# Reviewing a minibinder for a Zoogloeaceae twin-arginine signal domain protein

The site on this twin-arginine translocation signal domain-containing protein from Zoogloeaceae poses a mixed chemical problem. An exposed strand edge offers backbone hydrogen bonds, while the surface around it interleaves hydrophobic side chains with arginines. A binder must pair with the strand and accommodate both kinds of neighbour. All structures and binding outcomes here are computed, not measured.

Target sequence: MNRRRFLHHCAALGALLAGGLPLAARAAGLAARPPFEAKTLAAALQALGASETRSSADLLLEAPDVAENGASVPLDITSKLPDTRRISVLVDDNPQPLAMQLEFSPGVQARFHGRVKLNRSSTVRVLAEAGDAKYLVSRPVQVTIGGCGV

Starting binder, 74 residues: MKKLKEKVREKAKKAIEEGKKESEENGIFYIPIPKGLKDEETGYEIDAAILINKDYYTEDMDEEIIDLFLEEVQ

The two are predicted to dock like this:
């Protein structure tokens, strides 16, 4: 049998995420993505099960205070939190606030450097799911040229 | 002989294109980042995955994703 075993189990609620990598990857290709369908920040966070969050110095978000091009705003995200399995990037003022998610295998360093689109100046929020808790960090970003419609 | 970085770049482009095709109907691009791209000796294992709302994806993000693959090779 493969070390990863087939992910035929419907026991998503009982599965410990340590054994489910890249469970999210395959489920993502097959299952609906309700958090991505949310049209407000509050609805997106609720769909992520993140109505209650903490802050932590171990969740780092670097973003410019002012970005010249909203279509391509640089972000650097690092989670030093143990067992970080998923990081979600949300942009308050995008029509669908959940812009992207990053999912990590056990033992993988939870980090991302890249870009996100902001339709207009907005707060960028990063939600890390680590262990049994969810952590949130936020950075307001102003854009000179919005990312809409290019 | 090609350098390791060129090999990783080509595999990253393939992974990006394949992920886009598999996810196209859901409105969400799913791009797996295989662990094997670090080493090729371990075979394919997924280090991470990126899910991007199609409405906020731009093609210049491909280069940032490729750069992530390249950094994992260190």
């Amino acid at each position: 049998m493969n070390r990863r075993r087939f992910l035929h189990h419907c026991a998503a609620l009982g599965a410990l995420l340590a054994g489910g990598l890249p469970l999210a990857a395959r489920a993502a290709g097959l299952a609906a993505r309700p958090p991505f369908e949310a049209k407000t920040l509050a609805a997106a966070l609720q769909a992520l099960g993140a109505s209650e969050t903490r802050s932590s110095a171990d969740l780092l978000l670097e973003a410019p205070d002012v970005a010249e091009n909203g279509a391509s705003v640089p972000l650097d995200i690092t989670s030093k939190l143990p067992d970080t399995r998923r990081i979600s990037v949300l942009v308050d003022d995008n029509p669908q606030p959940l812009a992207m998610q990053l999912e990590f295998s056990p033992g993988v360093q939870a980090r991302f450097h890249g870009r996100v689109k902001l339709n207009r100046s907005s707060t960028v929020r990063v939600l890390a799911e680590a262990g049994d808790a969810k952590y949130l960090v936020s950075r307001p970003v102003q854009v000179t040229i919005g990312g809409c419609g290019v | 002989m090609k350098k390791l970085k060129e090999k990783v770049r080509e595999k990253a482009k393939k992974a990006i294109e394949e992920g886009k095709k598999e996810s196209e109907e859901n409105g969400i691009f799913y791009i797996p980042i295989p662990k094997g791209l670090k080493d090729e000796e371990t075979g394919y294992e997924i280090d991470a995955a990126i899910l991007i709302n199609k409405d906020y994806y731009t093609e210049d993000m491909d280069e940032e994703i490729i750069d992530l693959f390249l950094e994992e090779v260190q």

Initially, the binder's second strand, from Asp47 to Asn53, pairs with target Ala99 through Ser105. Its first strand meets the target's helical region, and its second helix lies across target Phe112 to Arg115. Each variant is compared with its parent, the best design up to that point. Substitutions are always in the binder.

## 1. Ile28 to Tyr, Ala49 to Tyr

With both tyrosines in place, the binder is predicted to underperform the parent. Ile28, on the first strand, rests against target Arg33 and Phe36, and Ala49 pairs its backbone with target Glu103. The variant cannot be placed reliably, so its contacts are unknown. Either ring might crowd the interface.

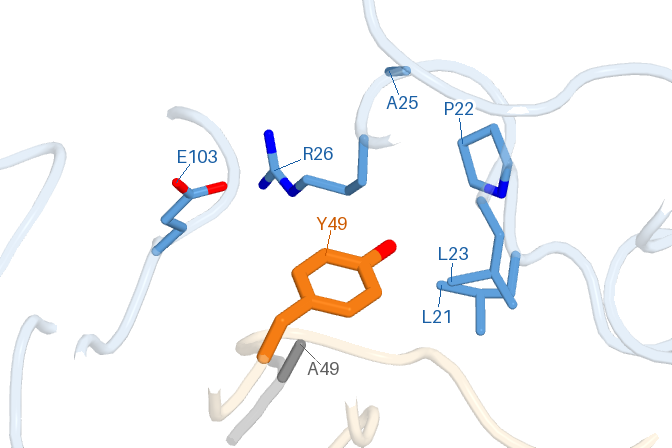
Ala49 to Tyr near target Ala25, Arg26 and Glu103, with the old side chain gray, the new one orange and target residues blue. Here and below, any dashes link polar atoms that lie close in one sampled model; some don't hold up in repeat predictions, and the text doesn't count them.

## 2. Ile28 to Met, Leu51 to Val, Tyr56 to Asn

Predicted engagement of the target is essentially unchanged, and the parent is kept. In an altered pose, Met28 retains target Arg33 and Phe36. Val51 keeps its backbone bond to target Gln101 and its contact with Phe36, but trades Gln101 and Glu103 packing for Leu30. In the loop after the second strand, Asn56 touches only target Ala99, whereas tyrosine also reaches Asn94, Gln96 and Lys117. That ring therefore seems dispensable.

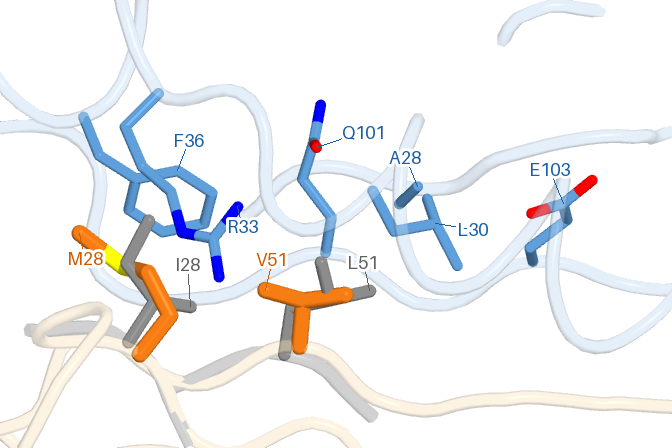
Leu51 to Val and Ile28 to Met, with target Leu30, Arg33, Phe36 and Gln101.

## 3. Ala48 to Glu, Met61 to Leu

Binding-wise, this variant is predicted to be impaired. Ala48, on the pairing strand, only grazes target Glu103 and Phe104, while Met61 in the second helix leans on target Arg115. No trustworthy complex emerges. A carboxylate may be unwelcome beside an acid and an aromatic ring, though the leucine could also be responsible.

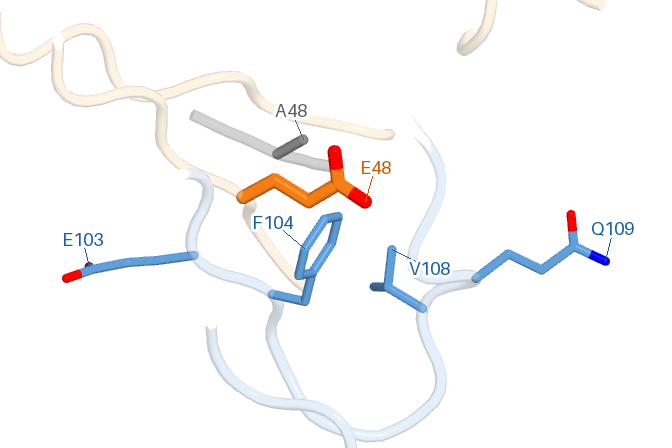
Ala48 to Glu, with target Glu103, Phe104 and Val108.

## 4. Asn53 to Thr, Leu68 to Gln

Relative to the parent, these substitutions make a poorer predicted binder, with no dependable pose. Asn53 ends the pairing strand, touching target Phe36 and hydrogen bonding to Gln96 and the Ala99 backbone. Leu68, in the second helix, covers target Phe112. Threonine lacks asparagine's amide and glutamine is a polar partner for a ring, so either could cost binding.

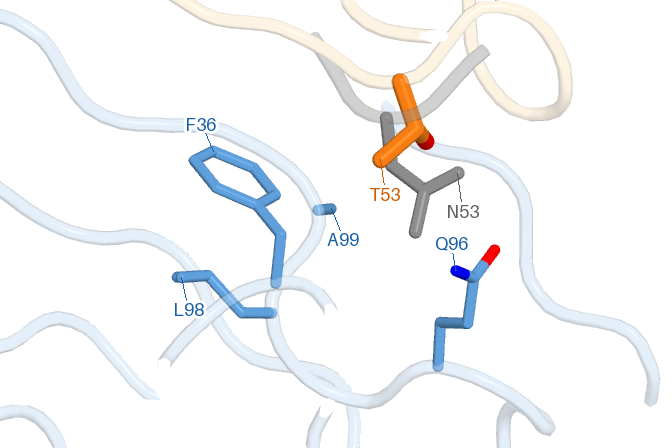
Asn53 to Thr, with target Phe36, Gln96 and Ala99.

## 5. Asn53 to Val, Tyr56 to Thr

Carrying this pair, the binder is expected to fall short of the parent. Both original residues hydrogen bond to target Gln96, and the variant's placement is too uncertain to show what survives. Since variant 2 tolerates losing Tyr56, suspicion falls more on the branched, nonpolar valine at 53.

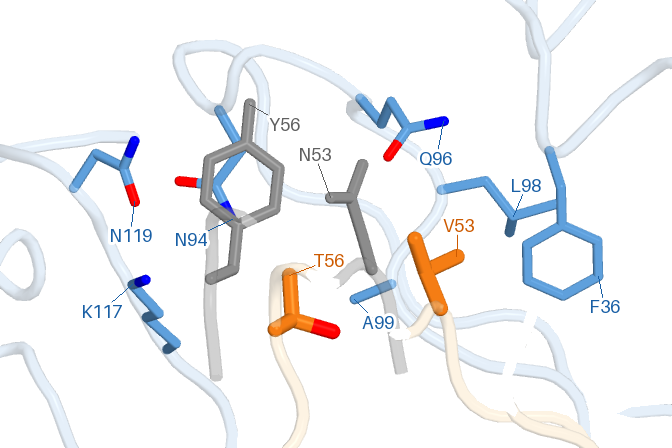
Tyr56 to Thr and Asn53 to Val, with target Phe36, Asn94, Gln96 and Ala99.

## 6. Tyr30 to Met, Glu45 to Tyr, Tyr56 to Leu

Modelled engagement of the target wanes. In the parent, Tyr30 on the first strand lies against target Ala25, loop residue Glu45 has no lasting partner, and Tyr56 meets the target loop around Gln96. Without a credible model of the complex, the loss cannot be traced to any of them.

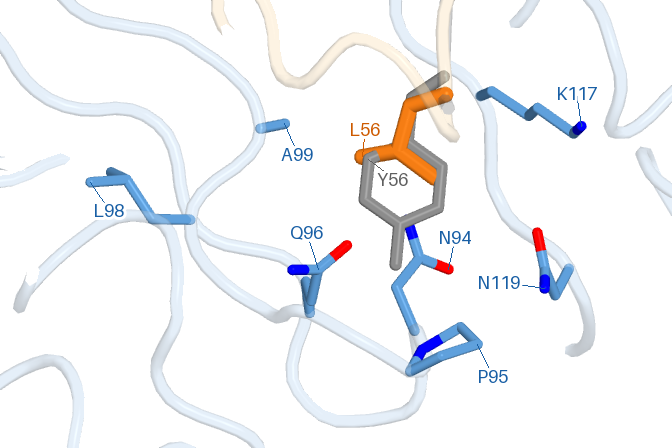
Tyr56 to Leu, with target Asn94, Gln96, Ala99 and Lys117.

## 7. Ile28 to Leu, Asp47 to Ser

Binding-wise, the prediction improves, and this variant becomes the parent. Leu28 keeps target Arg33 and Phe36. Ser47 preserves the backbone pairing with target Ser105 but gives up Val108. As the binder resettles, its Asn26 gains a hydrogen bond to target Arg33 and its Ile50 leaves Leu102. Removing a charge beside a valine may help, although the contacts offer no clear explanation.

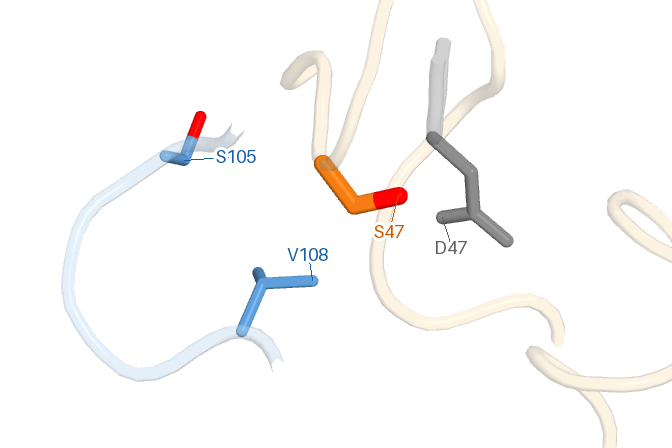
Asp47 to Ser, with target Ser105 and Val108.

## 8. Leu51 to Ile, Asp60 to Glu

Relative to the parent, this pair gives a better predicted binder and is carried forward. Ile51 keeps leucine's contacts and adds packing against target Arg33 and Gln101, and its beta-branched shape suits a strand. Glu60, in the second helix, retains a hydrogen bond to target Ser72 and extends to a salt bridge with Arg115. In the adjusted pose, binder Ile50 also meets target Leu102 and Phe112. Either substitution could supply the gain.

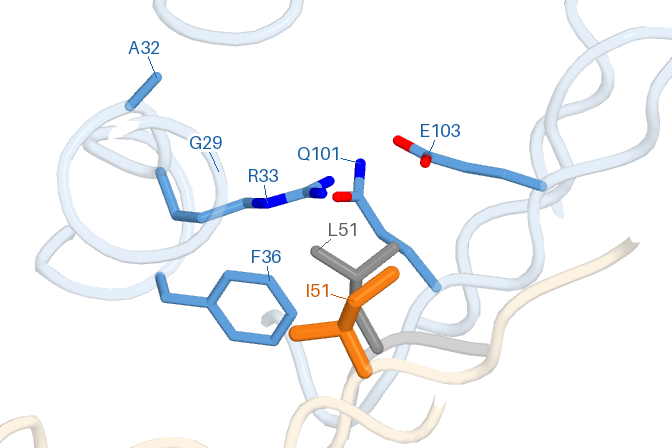
Leu51 to Ile, with target Arg33, Phe36, Gln101 and Glu103.

## 9. Tyr30 to Trp, Glu71 to Val

With these substitutions, the binder is predicted to underperform the parent by a wide margin. Position 30 moves from target Leu30 to Arg33, and Val71 in the second helix forfeits a salt bridge with target Arg111. The binder shifts, pulling its Glu60 and Met61 out of their packing with target Arg115. The larger ring and the missing charge are both plausible causes.

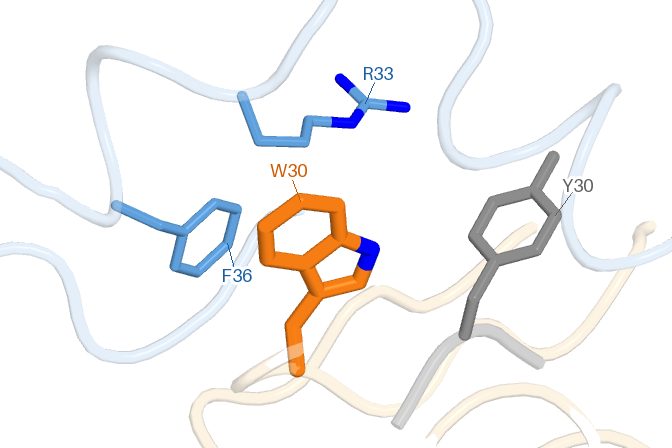
Tyr30 to Trp near target Arg33 and Phe36, with the old binder superimposed on the new pose.

## 10. Tyr30 to Thr, Asn53 to Trp, Asp55 to Tyr

Predicted engagement drops sharply, leaving no reliable arrangement to inspect. Threonine removes the ring that lies on target Leu30, and tryptophan replaces the small amide bonded to target Gln96. Loop residue Asp55 only brushes target Gln96 and Lys117. The added aromatic bulk may overfill this end of the strand.

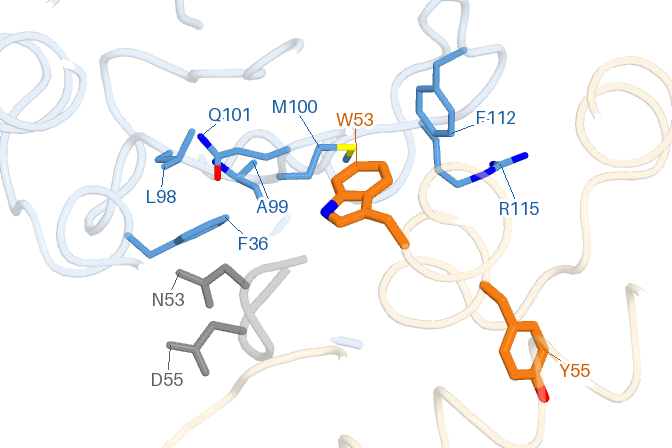
Asn53 to Trp and Asp55 to Tyr near target Phe36, Leu98 and Ala99, with the variant superimposed on the earlier pose.

## 11. Ala48 to Met, Glu72 to Gln

Binding-wise, this variant is predicted to be improved, and it becomes the parent. Met48 settles against target Phe104, which alanine only skims. Gln72, near the binder's C-terminus, comes just within reach of target Val108. The rearranged binder brings its Glu22 to target Leu30 and its Tyr44 to Pro22, although its Glu60 leaves Arg115. Flexible, nonpolar methionine plausibly suits the phenylalanine better than the glutamate of variant 3, but neither is tested alone.

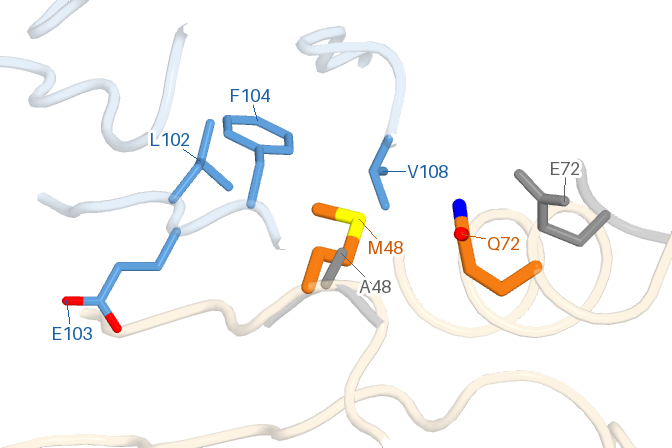
Ala48 to Met and Glu72 to Gln, with target Phe104 and Val108.

## 12. Asn53 to Phe, Glu64 to Leu

Relative to the parent, these substitutions make a much poorer predicted binder. Phe53 touches target Phe36 and Gln96, but the hydrogen bonds to Gln96 and the Ala99 backbone disappear. Leu64, in the second helix, reaches target Phe112 while abandoning the salt bridge to Arg115. Binder Glu60 picks up that arginine in the displaced pose. Even so, hydrophobic contact seems a poor exchange for the lost polar bonds.

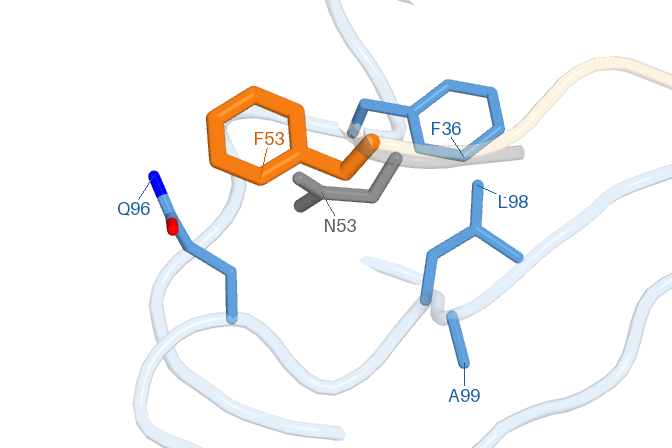
Asn53 to Phe, with target Phe36, Gln96 and Ala99.

## 13. Glu22 to Trp, Glu60 to Leu

With both acids replaced, the binder is expected to lag far behind the parent. Glu22, in the first helix, forms a salt bridge with target Arg26 and touches Leu30, whereas tryptophan lies on Leu21. Leu60 loses the hydrogen bond to target Ser72 and finds no regular partner. Binder Ile51 also slips off target Arg33. The lost polar links may have helped hold the binder's orientation.

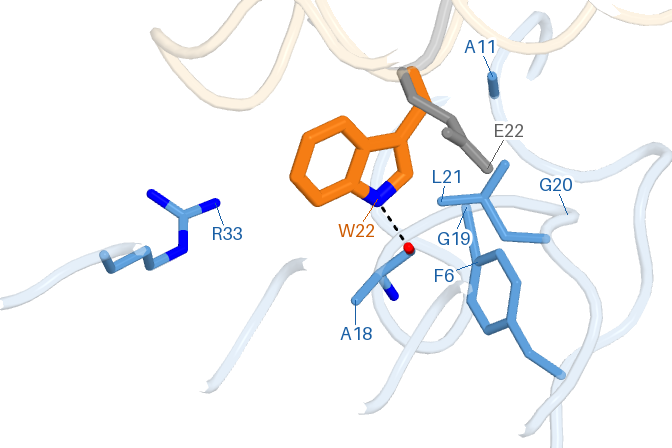
Glu22 to Trp near target Gly20, Leu21 and Arg33, with the old binder superimposed on the new pose.

## 14. Ala15 to Gly, Glu22 to Lys, Glu64 to Lys

Computed engagement of the target falls steeply, and the binder's position is unresolved. The parent's Glu22 and Glu64 pair with target Arg26 and Arg115 respectively, so lysines would probably turn attraction into repulsion. Ala15 makes no consistent target contact, but glycine could loosen the first helix.

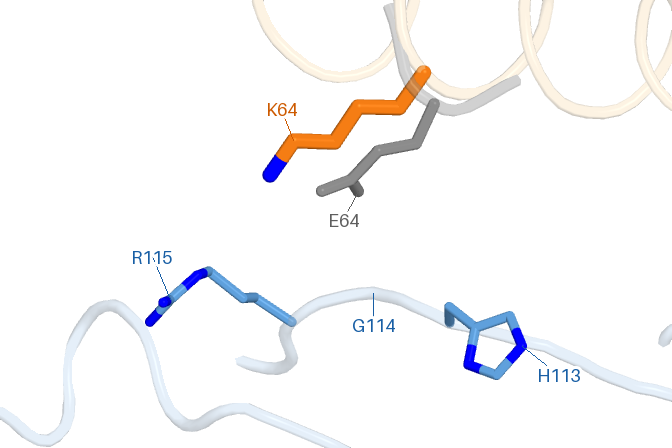
Glu64 to Lys, with target His113, Gly114 and Arg115.

## 15. Glu18 to Lys, Tyr30 to Arg, Met61 to Arg

Binding-wise, the variant is predicted to be severely impaired. Lys18, in the first helix, loses a salt bridge with target Arg26. Arg30 gains one with target Glu103 but surrenders tyrosine's contacts with Arg26, Gly29 and Leu30. Arg61 swaps packing against target Arg115 for a bond to its backbone. The pose changes, and the extra positive charge probably fits poorly among the target's arginines.

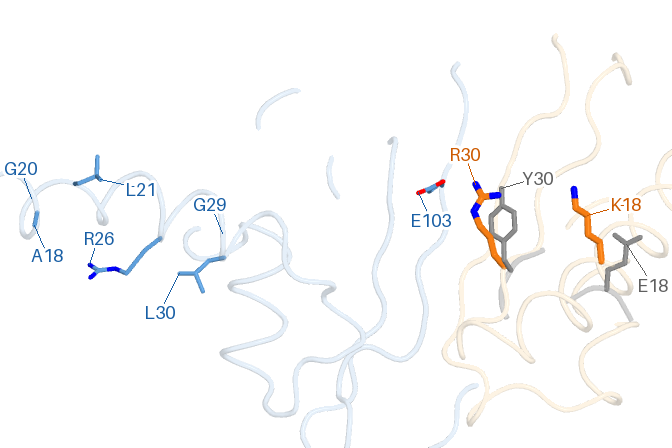
Tyr30 to Arg and Glu18 to Lys, with target Arg26, Gly29, Leu30 and Glu103.

## 16. Tyr30 to Trp, Glu64 to Trp

Relative to the parent, the tryptophans give a far weaker predicted binder. Trp30 moves onto target Ala25 and Ala28 as the binder reorients. Trp64 spreads over target Phe112 to Gly114 and bonds to the His113 backbone, but loses the Arg115 salt bridge. Trp30 also appears in variant 9, which makes it suspect, though both times it accompanies a lost salt bridge.

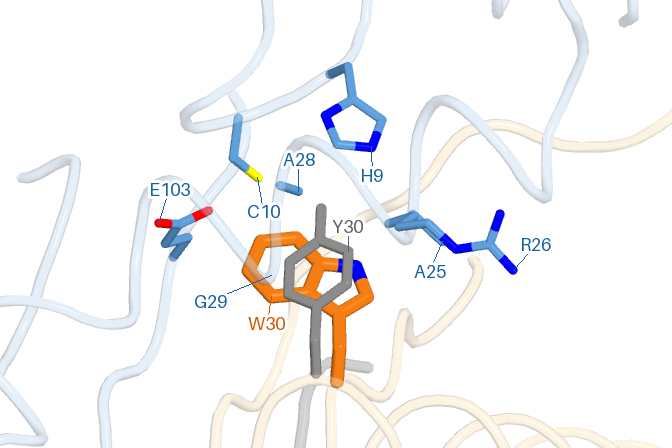
Tyr30 to Trp, with target Ala25, Arg26, Ala28 and Gly29.

## 17. Tyr30 to Val, Met48 to Val, Ala49 to Gly

With these smaller residues, the binder is predicted to trail the parent considerably. Val48 still meets target Phe104, and Gly49 still pairs with Glu103. Val30 touches target Ala25 and Gly29 but loses Arg26 and Leu30, and in the new pose binder Glu22 and Tyr44 leave target Leu30 and Pro22. Thinner packing or a more flexible strand could account for the decline.

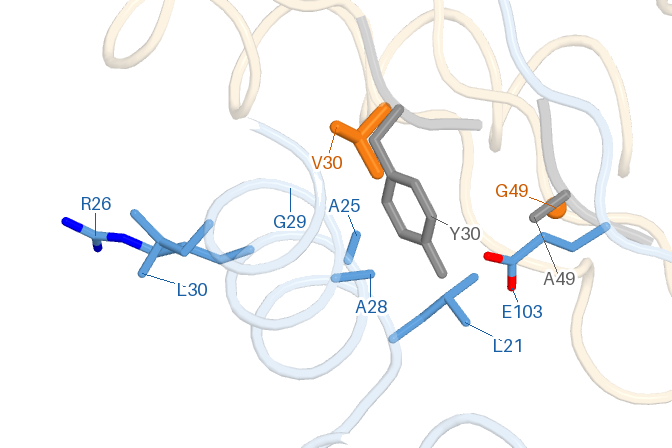
Tyr30 to Val and Ala49 to Gly, with target Ala25, Gly29, Leu30 and Glu103.

## 18. Glu45 to Thr, Tyr56 to Asp, Glu64 to Asp

Predicted engagement of the target strengthens, and the substitutions are retained. Thr45, like glutamate, stays clear of the target. Asp56 keeps target Ala99 and hydrogen bonds to Asn94, giving up Gln96 and Lys117. Asp64 preserves the salt bridge with target Arg115 and adds a bond to its backbone. Binder Met61 gains target Val116, while Asn53 loses its Gln96 bond and rests against Ala99. The shorter side chains may allow a closer fit, though their contributions cannot be separated.

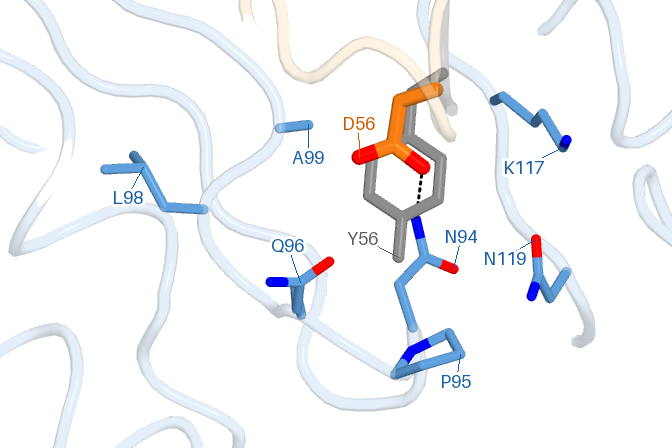
Tyr56 to Asp, with target Asn94, Gln96, Ala99 and Lys117.

## The resulting design

Variant 18 is the best overall, with a confidently modelled interface and predicted binding far above that of the start. It accumulates Leu28, Thr45, Ser47, Met48, Ile51, Asp56, Glu60, Asp64 and Gln72.

Its sequence: MKKLKEKVREKAKKAIEEGKKESEENGLFYIPIPKGLKDEETGYTISMAIIINKDDYTEEMDEDIIDLFLEQVQ

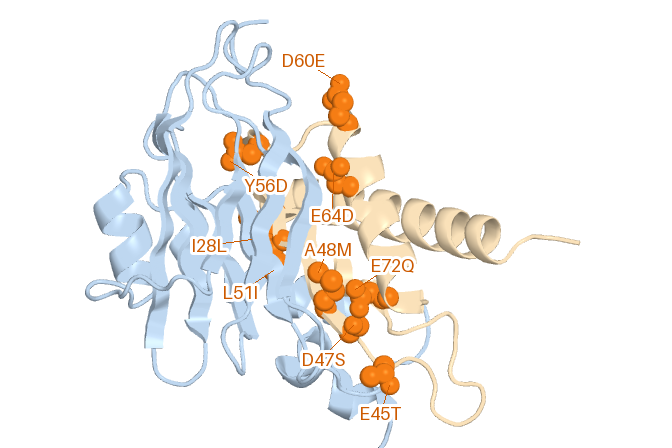
The whole final complex, with the target pale blue, the binder pale orange and side chains that differ from the start as orange spheres.

## What this target wants

Every variant combines substitutions, so preferences at single positions are inferences. The predictions favor a strand whose backbone at binder positions 47, 49, 51 and 53 pairs with target Ser105, Glu103, Gln101 and Ala99. Around it, they favor medium-sized nonpolar side chains: Leu28 and Ile51 against target Phe36, Met48 against Phe104, Ile50 against Leu102 and Leu68 against Phe112.

They also favor acids facing the target's arginines, with binder Glu22 and Glu25 at Arg26, and Asp64 at Arg115, supported by Glu60 and Met61. A small polar residue is enough at binder position 56.

Binder Tyr30 and Asn53 are best kept, since every variant replacing either is predicted to bind less well. The calculations likewise disfavor added positive charge near the target's arginines, hydrophobic replacements for the interface acids, and large rings at binder positions 49 and 53.